A lysine stands at the end of a helix in gas vesicle protein K, from the Terrabacteria group, offering a binder both a charged tip and a greasy stem. Beyond it, a short loop leads into another helix. This bend is the site addressed by our binder, a nanobody of 118 residues.

Target, possibly one domain of the protein: MKVSKIKEEAIVSRRLVVLLDELSQELQNTVELLAQLKVKGLTQEQVELILGELSAAISHLHEHTDGLDELIMDEINRFQ

Starting nanobody: QVQLVESGGGLVQAGGSLRLSCAASGSTSGLNPMGWYRQAPGKERELVAAIMLGSGRTYYADSVKGRFTISRDNAKNTVYLQMNSLKPEDTAVYYCAALELFSDTDYWGQGTQVTVSS

Structure prediction before any mutation:
Amino acid sequence: MKVSKIKEEAIVSRRLVVLLDELSQELQNTVELLAQLKVKGLTQEQVELILGELSAAISHLHEHTDGLDELIMDEINRFQ
Amino acid sequence: QVQLVESGGGLVQAGGSLRLSCAASGSTSGLNPMGWYRQAPGKERELVAAIMLGSGRTYYADSVKGRFTISRDNAKNTVYLQMNSLKPEDTAVYYCAALELFSDTDYWGQGTQVTVSS
């Protein structure tokens, strides 16, 4: 008796979907801060405050993306 | 590919109010920020107010804080400037501006005259 392979849909794991959604939110926040720096005519104090928030956002992105490329590669390998 | 259309300027007595509108049309999905600038004769164009279309965060020039309010209606691609307690020093041409963030392209309206008489 032969057991046929069942075709699987390509479904990204729930854990990876959650991490990518969180990354998307962090990216949107970072882009918003970059857009604030584009406002012409801000005071030096306003620019300094934006840069402080941006520095924190960059640190969060660094932490969030740490190891994420490996998780994406693991997901790709799971389809093999 | 973006057009900005201002309205609401005019002549008003000191202490009066005006509301400016700026409607954006065309490829508007990448616009952030939007705002108002003004230029009096012989002076450089200066920031009046800006609003972040994503977060709603606002910025104001010190000279207008407490008197002017910028707001947005993202569904209409429109920003507003409510100008209260107007002074003769507020007399200027008011320009709507928008930035298309990723192309770093500025769009400007044609300007609307605001004249405040004593």

Every structure here is computed, and changes in binding are judged from those predictions, with no laboratory measurement. Numbering runs sequentially along each chain, without an antibody scheme.

That lysine is the target's K38. At the start, the nanobody's CDR3 loop lies against target V31, A35, K38 and K40, while CDR2 reaches from target E32 and Q36 across to the other helix. Each step mutates the best design so far, called the reference.

Q: What happens with R57E, a charge reversal in the binder's CDR2?

A: Predicted affinity falls. The arginine forms a hydrogen bond with target Q36 and a salt bridge with target E53. A glutamate would plausibly repel E53, but the mutant has no reliable modelled pose in which to check. The starting design remains the reference.

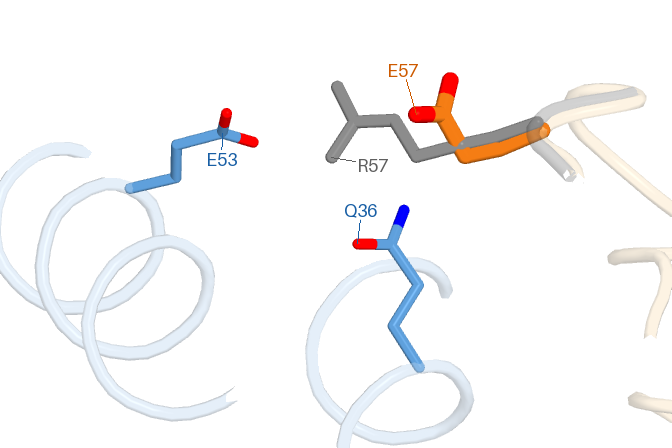
R57E beside target Q36 and E53, with the old side chain gray, the new one orange and target residues blue, as in every close-up. Throughout, dashed lines are the polar contacts of just the one model drawn; the text counts only contacts that most of the models share.

Q: How does M52L+L101I, a pair of hydrophobic swaps in CDR2 and CDR3, compare?

A: It ranks about level and is not kept. Leucine at 52 holds methionine's contacts with target A35 and Q36 but lets go of E32. Isoleucine at 101 stays on A35 and adds V31. Binder S103 gains a backbone hydrogen bond to target K38, while binder D104 loses its salt bridge there. Gains and losses may simply cancel.

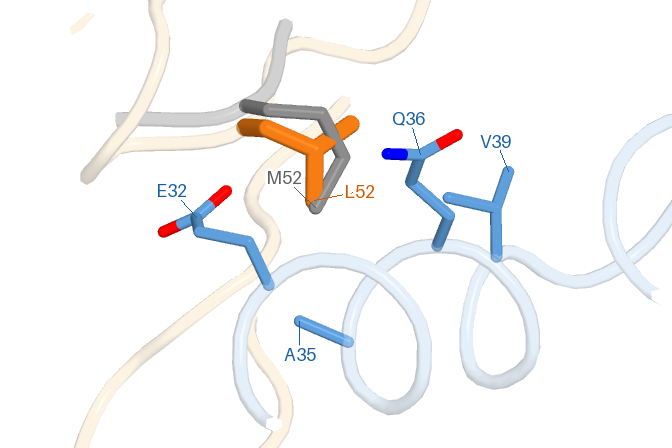
M52L with target E32, A35, Q36 and V39.

Q: What about N32S+M52Q+R57K, across CDR1 and CDR2?

A: This design ranks lower and is dropped. In the reference, binder N32 hydrogen-bonds to target E32, M52 lies along the helix, and R57 links target Q36 and E53. Serine is shorter, glutamine more polar, and lysine less versatile in hydrogen bonding. With no dependable pose, we cannot tell which matters.

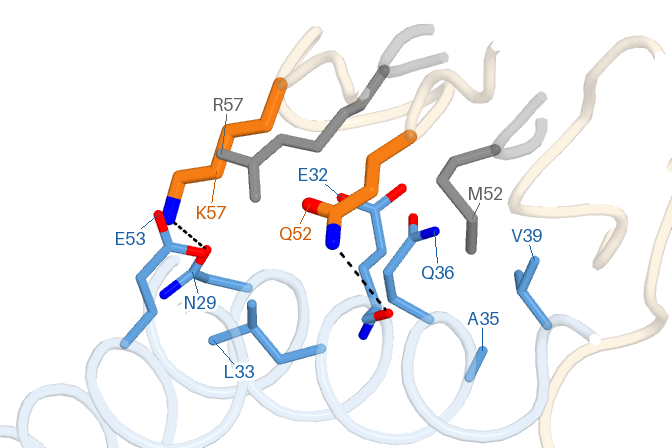
M52Q and R57K near target E32, A35, Q36 and E53.

Q: What does L101V do on its own in CDR3?

A: It is predicted to be damaging. Leucine rests on target A35, whereas valine, a carbon shorter, only grazes V31, A35 and K38. The likely lesson is that a side chain needs reach to cover this hydrophobic face. Leucine stays.

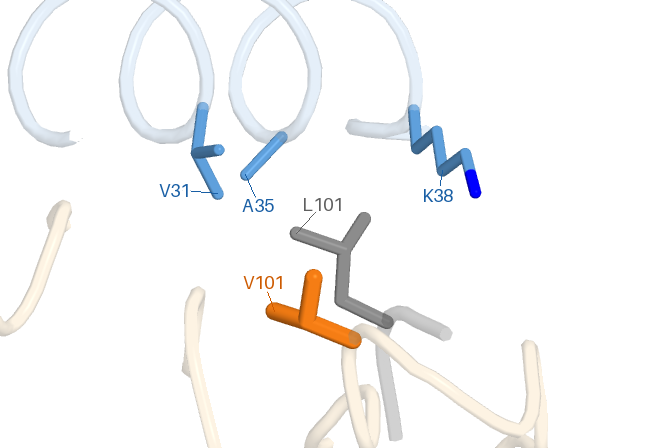
L101V facing target V31, A35 and K38.

Q: Where does G54N+L99R+D106P leave us?

A: Predicted affinity drops, so the reference stands. Asparagine at 54 hardly meets target E32, much like the glycine. Arginine at 99 lies against target K38 as leucine does, but brings positive charge close to positive charge. Proline at 106 gives up the salt bridge to target K40 and finds no lasting substitute. Either CDR3 mutation could be responsible.

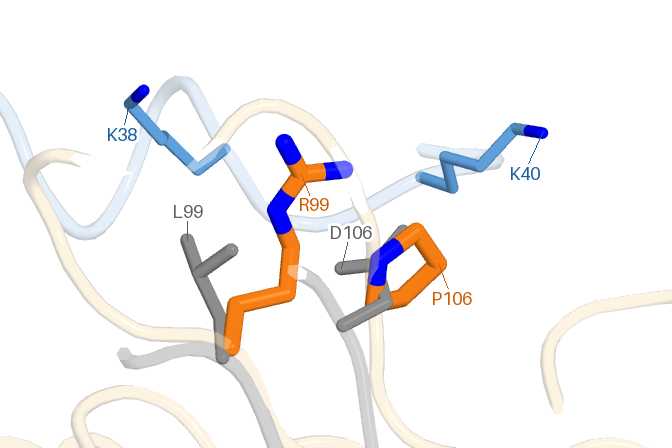
L99R and D106P with target K38 and K40.

Q: How does the binder respond to A50H+S55T+Y59A, all in CDR2?

A: The set is predicted to be tolerated, without displacing the reference. Alanine at 59 loses tyrosine's hydrogen bond to target Q36 and its packing on L42, Q46 and I50. Binder R57 also releases Q36. However, histidine at 50 now hydrogen-bonds to Q36 while still covering V39, which may compensate. Threonine at 55 preserves serine's bonds to target E32.

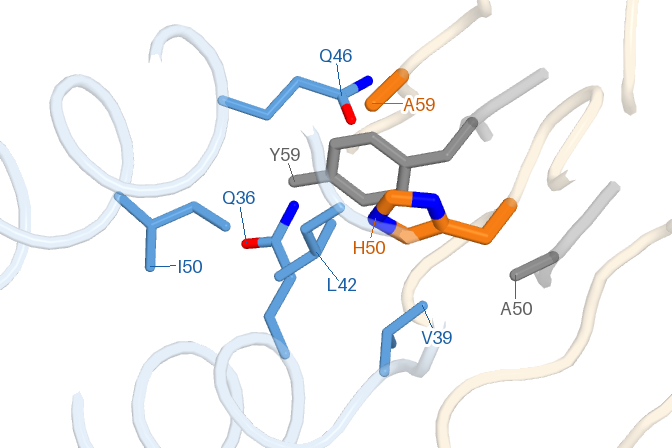
Y59A and A50H among target Q36, V39, L42, Q46 and I50.

Q: What follows from G54R+D106Y, in CDR2 and CDR3?

A: Predicted affinity rises, and this becomes the reference. Where glycine offers almost nothing, R54 hydrogen-bonds to target Q28 and lies against Q28 and E32. Y106 trades the salt bridge with target K40 for packing on that lysine and a hydrogen bond to the K38 backbone. Binder W108 also settles onto K40. Covering a lysine's stem may be worth more than an exposed ion pair, though the gain belongs to both mutations together.

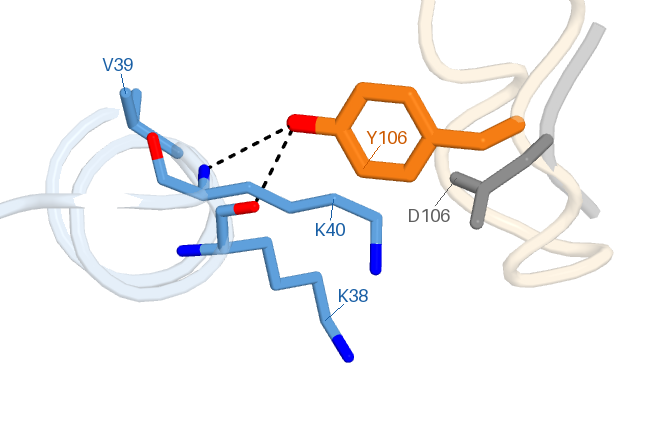
D106Y alongside target K38, V39 and K40.

Q: And L101F, which puts a ring into CDR3?

A: It is predicted to be advantageous and is carried forward. In the reference, leucine touches target A35 and K38, and phenylalanine extends that coverage to V31 and L34. These residues line one face of the helix, which seems to suit a broad nonpolar ring. The credit here goes to a single mutation, and the trend agrees with the valine result.

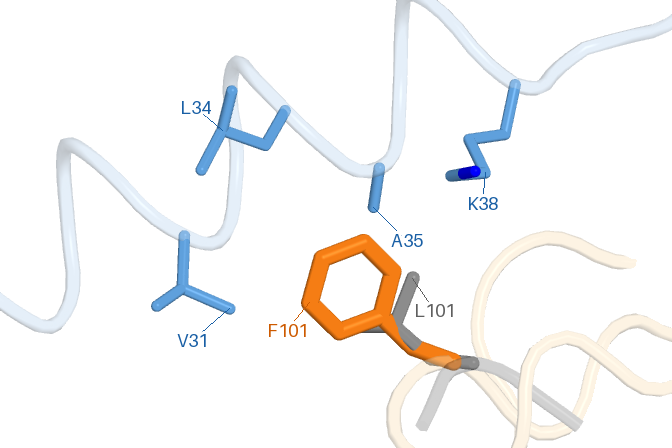
L101F against target V31, L34, A35 and K38.

Q: What does Y59A do by itself in this reference?

A: Predicted affinity falls sharply, and tyrosine stays. The hydrogen bond to target Q36 disappears, as does the packing on L42, Q46 and I50, and binder W108 leaves target K40. The same mutation is tolerated alongside A50H+S55T, perhaps because histidine takes over at Q36. The backgrounds also differ, so that rescue is only an inference.

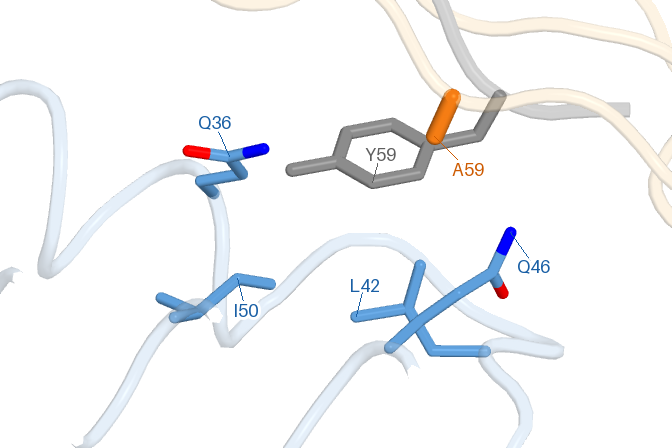
Y59A with target Q36, L42, Q46 and I50.

Q: How does L99F fare in CDR3?

A: Predicted affinity holds steady, and the reference is unchanged. Phenylalanine leans on target K38 just as leucine does and finds no new partner. Meanwhile binder F101 loses K38, F102 loses target V31, and Y59 loses target I50. Extra bulk appears to buy nothing here.

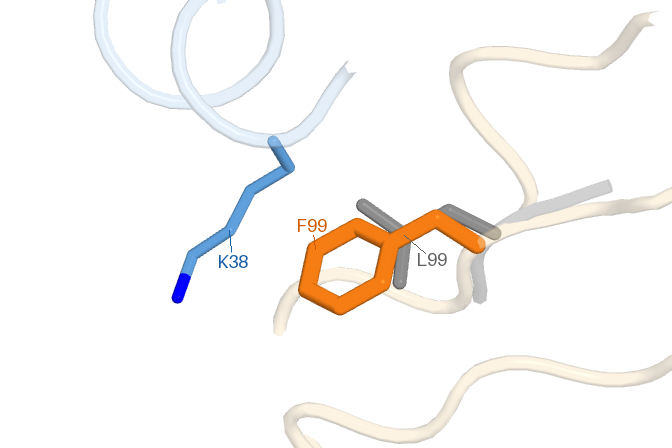
L99F next to target K38.

Q: What do we get from F101L+Y106E, both in CDR3?

A: The pair ranks far lower and is discarded. Returning to leucine uncovers target V31 and L34, undoing a known gain. Glutamate at 106 makes a salt bridge with target K40, but tyrosine's packing and its hydrogen bond to the K38 backbone are gone, along with binder W108's contact. Charge pairing apparently cannot make up for the two lost rings.

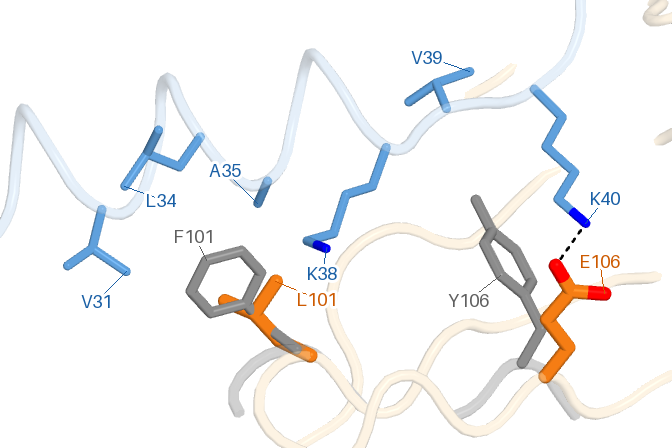
F101L and Y106E along target V31, L34, A35, K38, V39 and K40.

Q: What is the effect of F101D+F102M, at neighboring CDR3 positions?

A: It is predicted to be damaging, so both phenylalanines remain. Aspartate forms a salt bridge with target K38 but abandons the hydrophobic patch of V31, L34 and A35. Methionine at 102 fails to keep the ring's hold on V31. The lost nonpolar coverage probably outweighs the new ion pair.

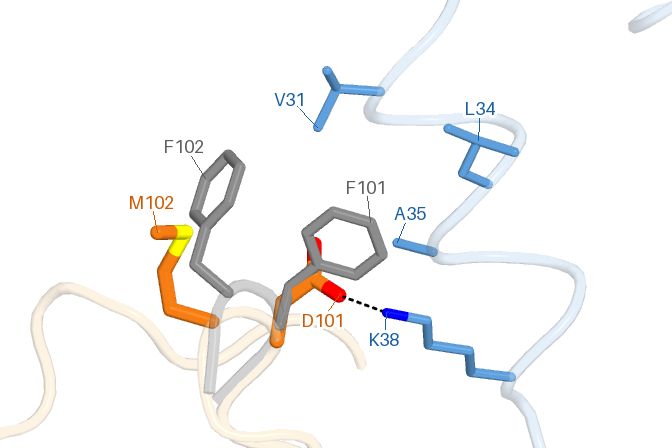
F101D and F102M opposite target V31, L34, A35 and K38.

Q: How does L99M+Y106H, again in CDR3, turn out?

A: Predicted affinity falls steeply, and neither mutation is kept. Methionine retains target K38 and adds A35, which looks harmless. Histidine only brushes K38 and K40, losing tyrosine's packing and hydrogen bond, and binder W108 again leaves K40. Suspicion falls on the shorter, more polar ring at 106, although it is not tested alone.

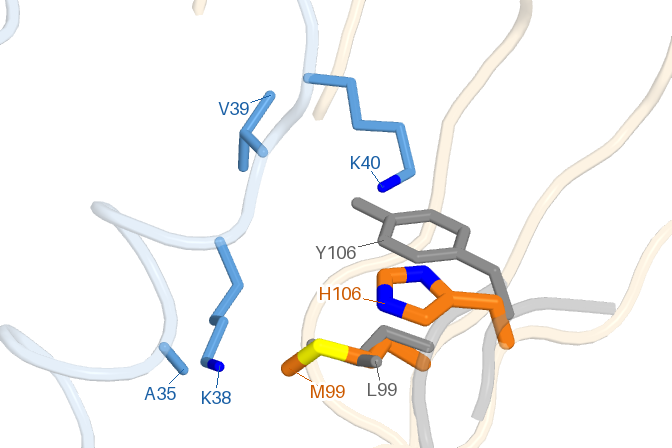
Y106H and L99M near target A35, K38, V39 and K40.

Q: Back in CDR2, what does R57S do?

A: It ranks lower, and arginine stays. Serine scarcely reaches target Q36 and makes no salt bridge with E53, while binder F102 slips off target V31. Since serine adds no repulsive charge, the result suggests that arginine's link between the two helices is valuable in itself.

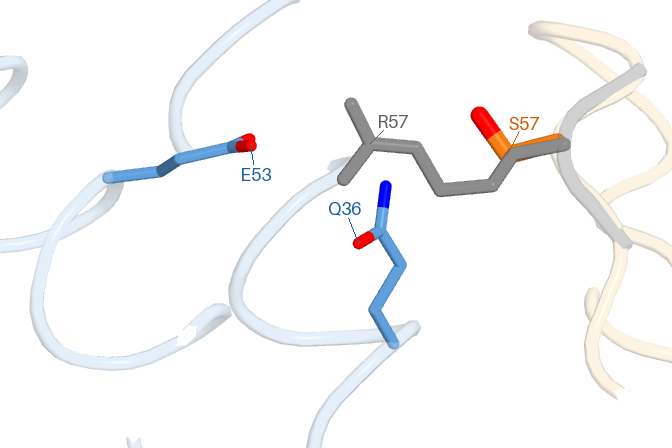
R57S with target Q36 and E53.

Q: What comes of P33A+T58A+Y59M, in CDR1 and CDR2?

A: The combination ranks higher and becomes the reference. The contacts explain this poorly. Alanine at 33 loosens proline's hold on target V39, position 58 has no stable contact either way, and methionine at 59 only skims the target. Binder N32 exchanges its hydrogen bond to target E32 for packing on A35. In addition, the backbone of binder Y60 now bonds to target Q46, and binder Y106 to the K40 backbone. The nanobody may have reseated, but no single mutation can claim the gain.

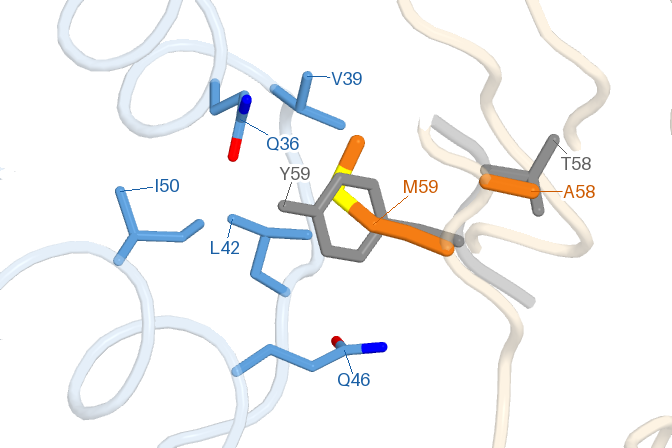
Y59M and T58A, with target Q36, V39, L42, Q46 and I50.

Q: What about S55Y+F101H, in CDR2 and CDR3?

A: Predicted affinity declines, and the reference holds. Tyrosine at 55 reaches target N29 and the Q25 backbone, but bonds to E32 only through its own backbone. Histidine at 101 adds hydrogen bonds to target K38 yet loses V31, and binder R57 shifts its hydrogen bond from target Q36 to N29. The new polar contacts may not repay the disturbed ones.

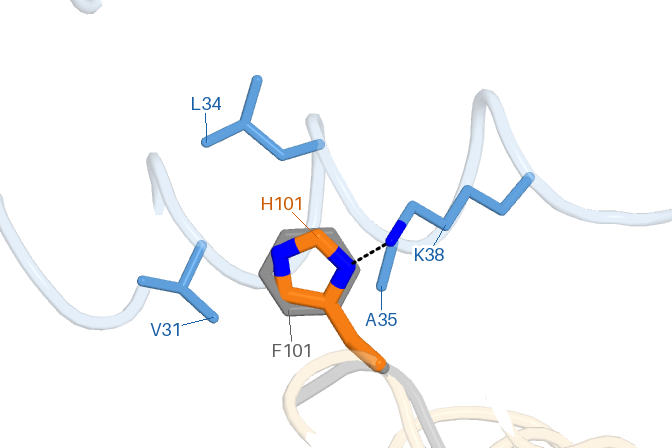
F101H beside target V31, L34, A35 and K38.

Q: How does M52H+R57K+M59Q, all in CDR2, compare with the reference?

A: It is predicted to be damaging and is set aside. Histidine at 52 keeps target Q36 but loses methionine's packing on E32 and A35. Lysine at 57 preserves both the Q36 hydrogen bond and the E53 salt bridge, and glutamine at 59 rests on target L42. Position 52 is the likeliest cause, though the mutations are not separated.

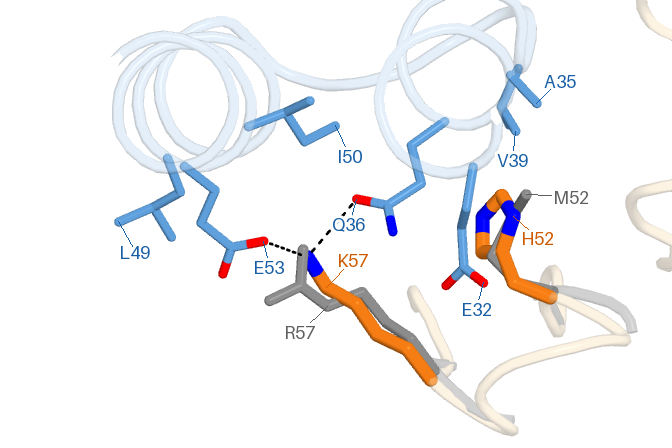
R57K and M52H near target E32, A35, Q36 and E53.

The best design overall therefore carries P33A+G54R+T58A+Y59M+L101F+D106Y. It ranks far higher than the start, with moderate confidence in its predicted interface.

Final nanobody: QVQLVESGGGLVQAGGSLRLSCAASGSTSGLNAMGWYRQAPGKERELVAAIMLRSGRAMYADSVKGRFTISRDNAKNTVYLQMNSLKPEDTAVYYCAALEFFSDTYYWGQGTQVTVSS

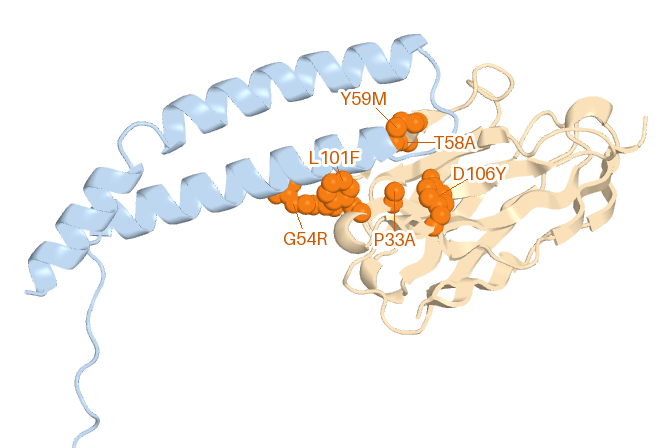
The whole final complex, with the target pale blue, the binder pale orange and side chains that differ from the start as orange spheres.

What does this target want from a binder? The predictions favor nonpolar coverage of its V31, L34, A35 and K38 face, with phenylalanine at binder 101 as the clearest case, flanked by F102 and a hydrophobic residue at 99. At the target's loop they favor tyrosine at 106, which, like framework Y37, lies against K40 and bonds to the backbone. Binder D104 supplies the counter-charge for K38.

In CDR2, they favor arginine at 57 spanning target Q36 and E53, methionine or perhaps leucine at 52, and a small hydroxyl side chain at 55 for target E32. Arginine at 54, reaching Q28, enters as part of a favorable pair. Position 59 depends on context: methionine serves in the final combination, but alanine alone is very costly.

The predictions discourage shortening 101 or 57, and placing an acid at 57. With less certainty, since these mutations come in groups, they also discourage polar replacements at 52 and 101, positive charge at 99, and giving up the CDR3 rings for salt bridges to the target's lysines.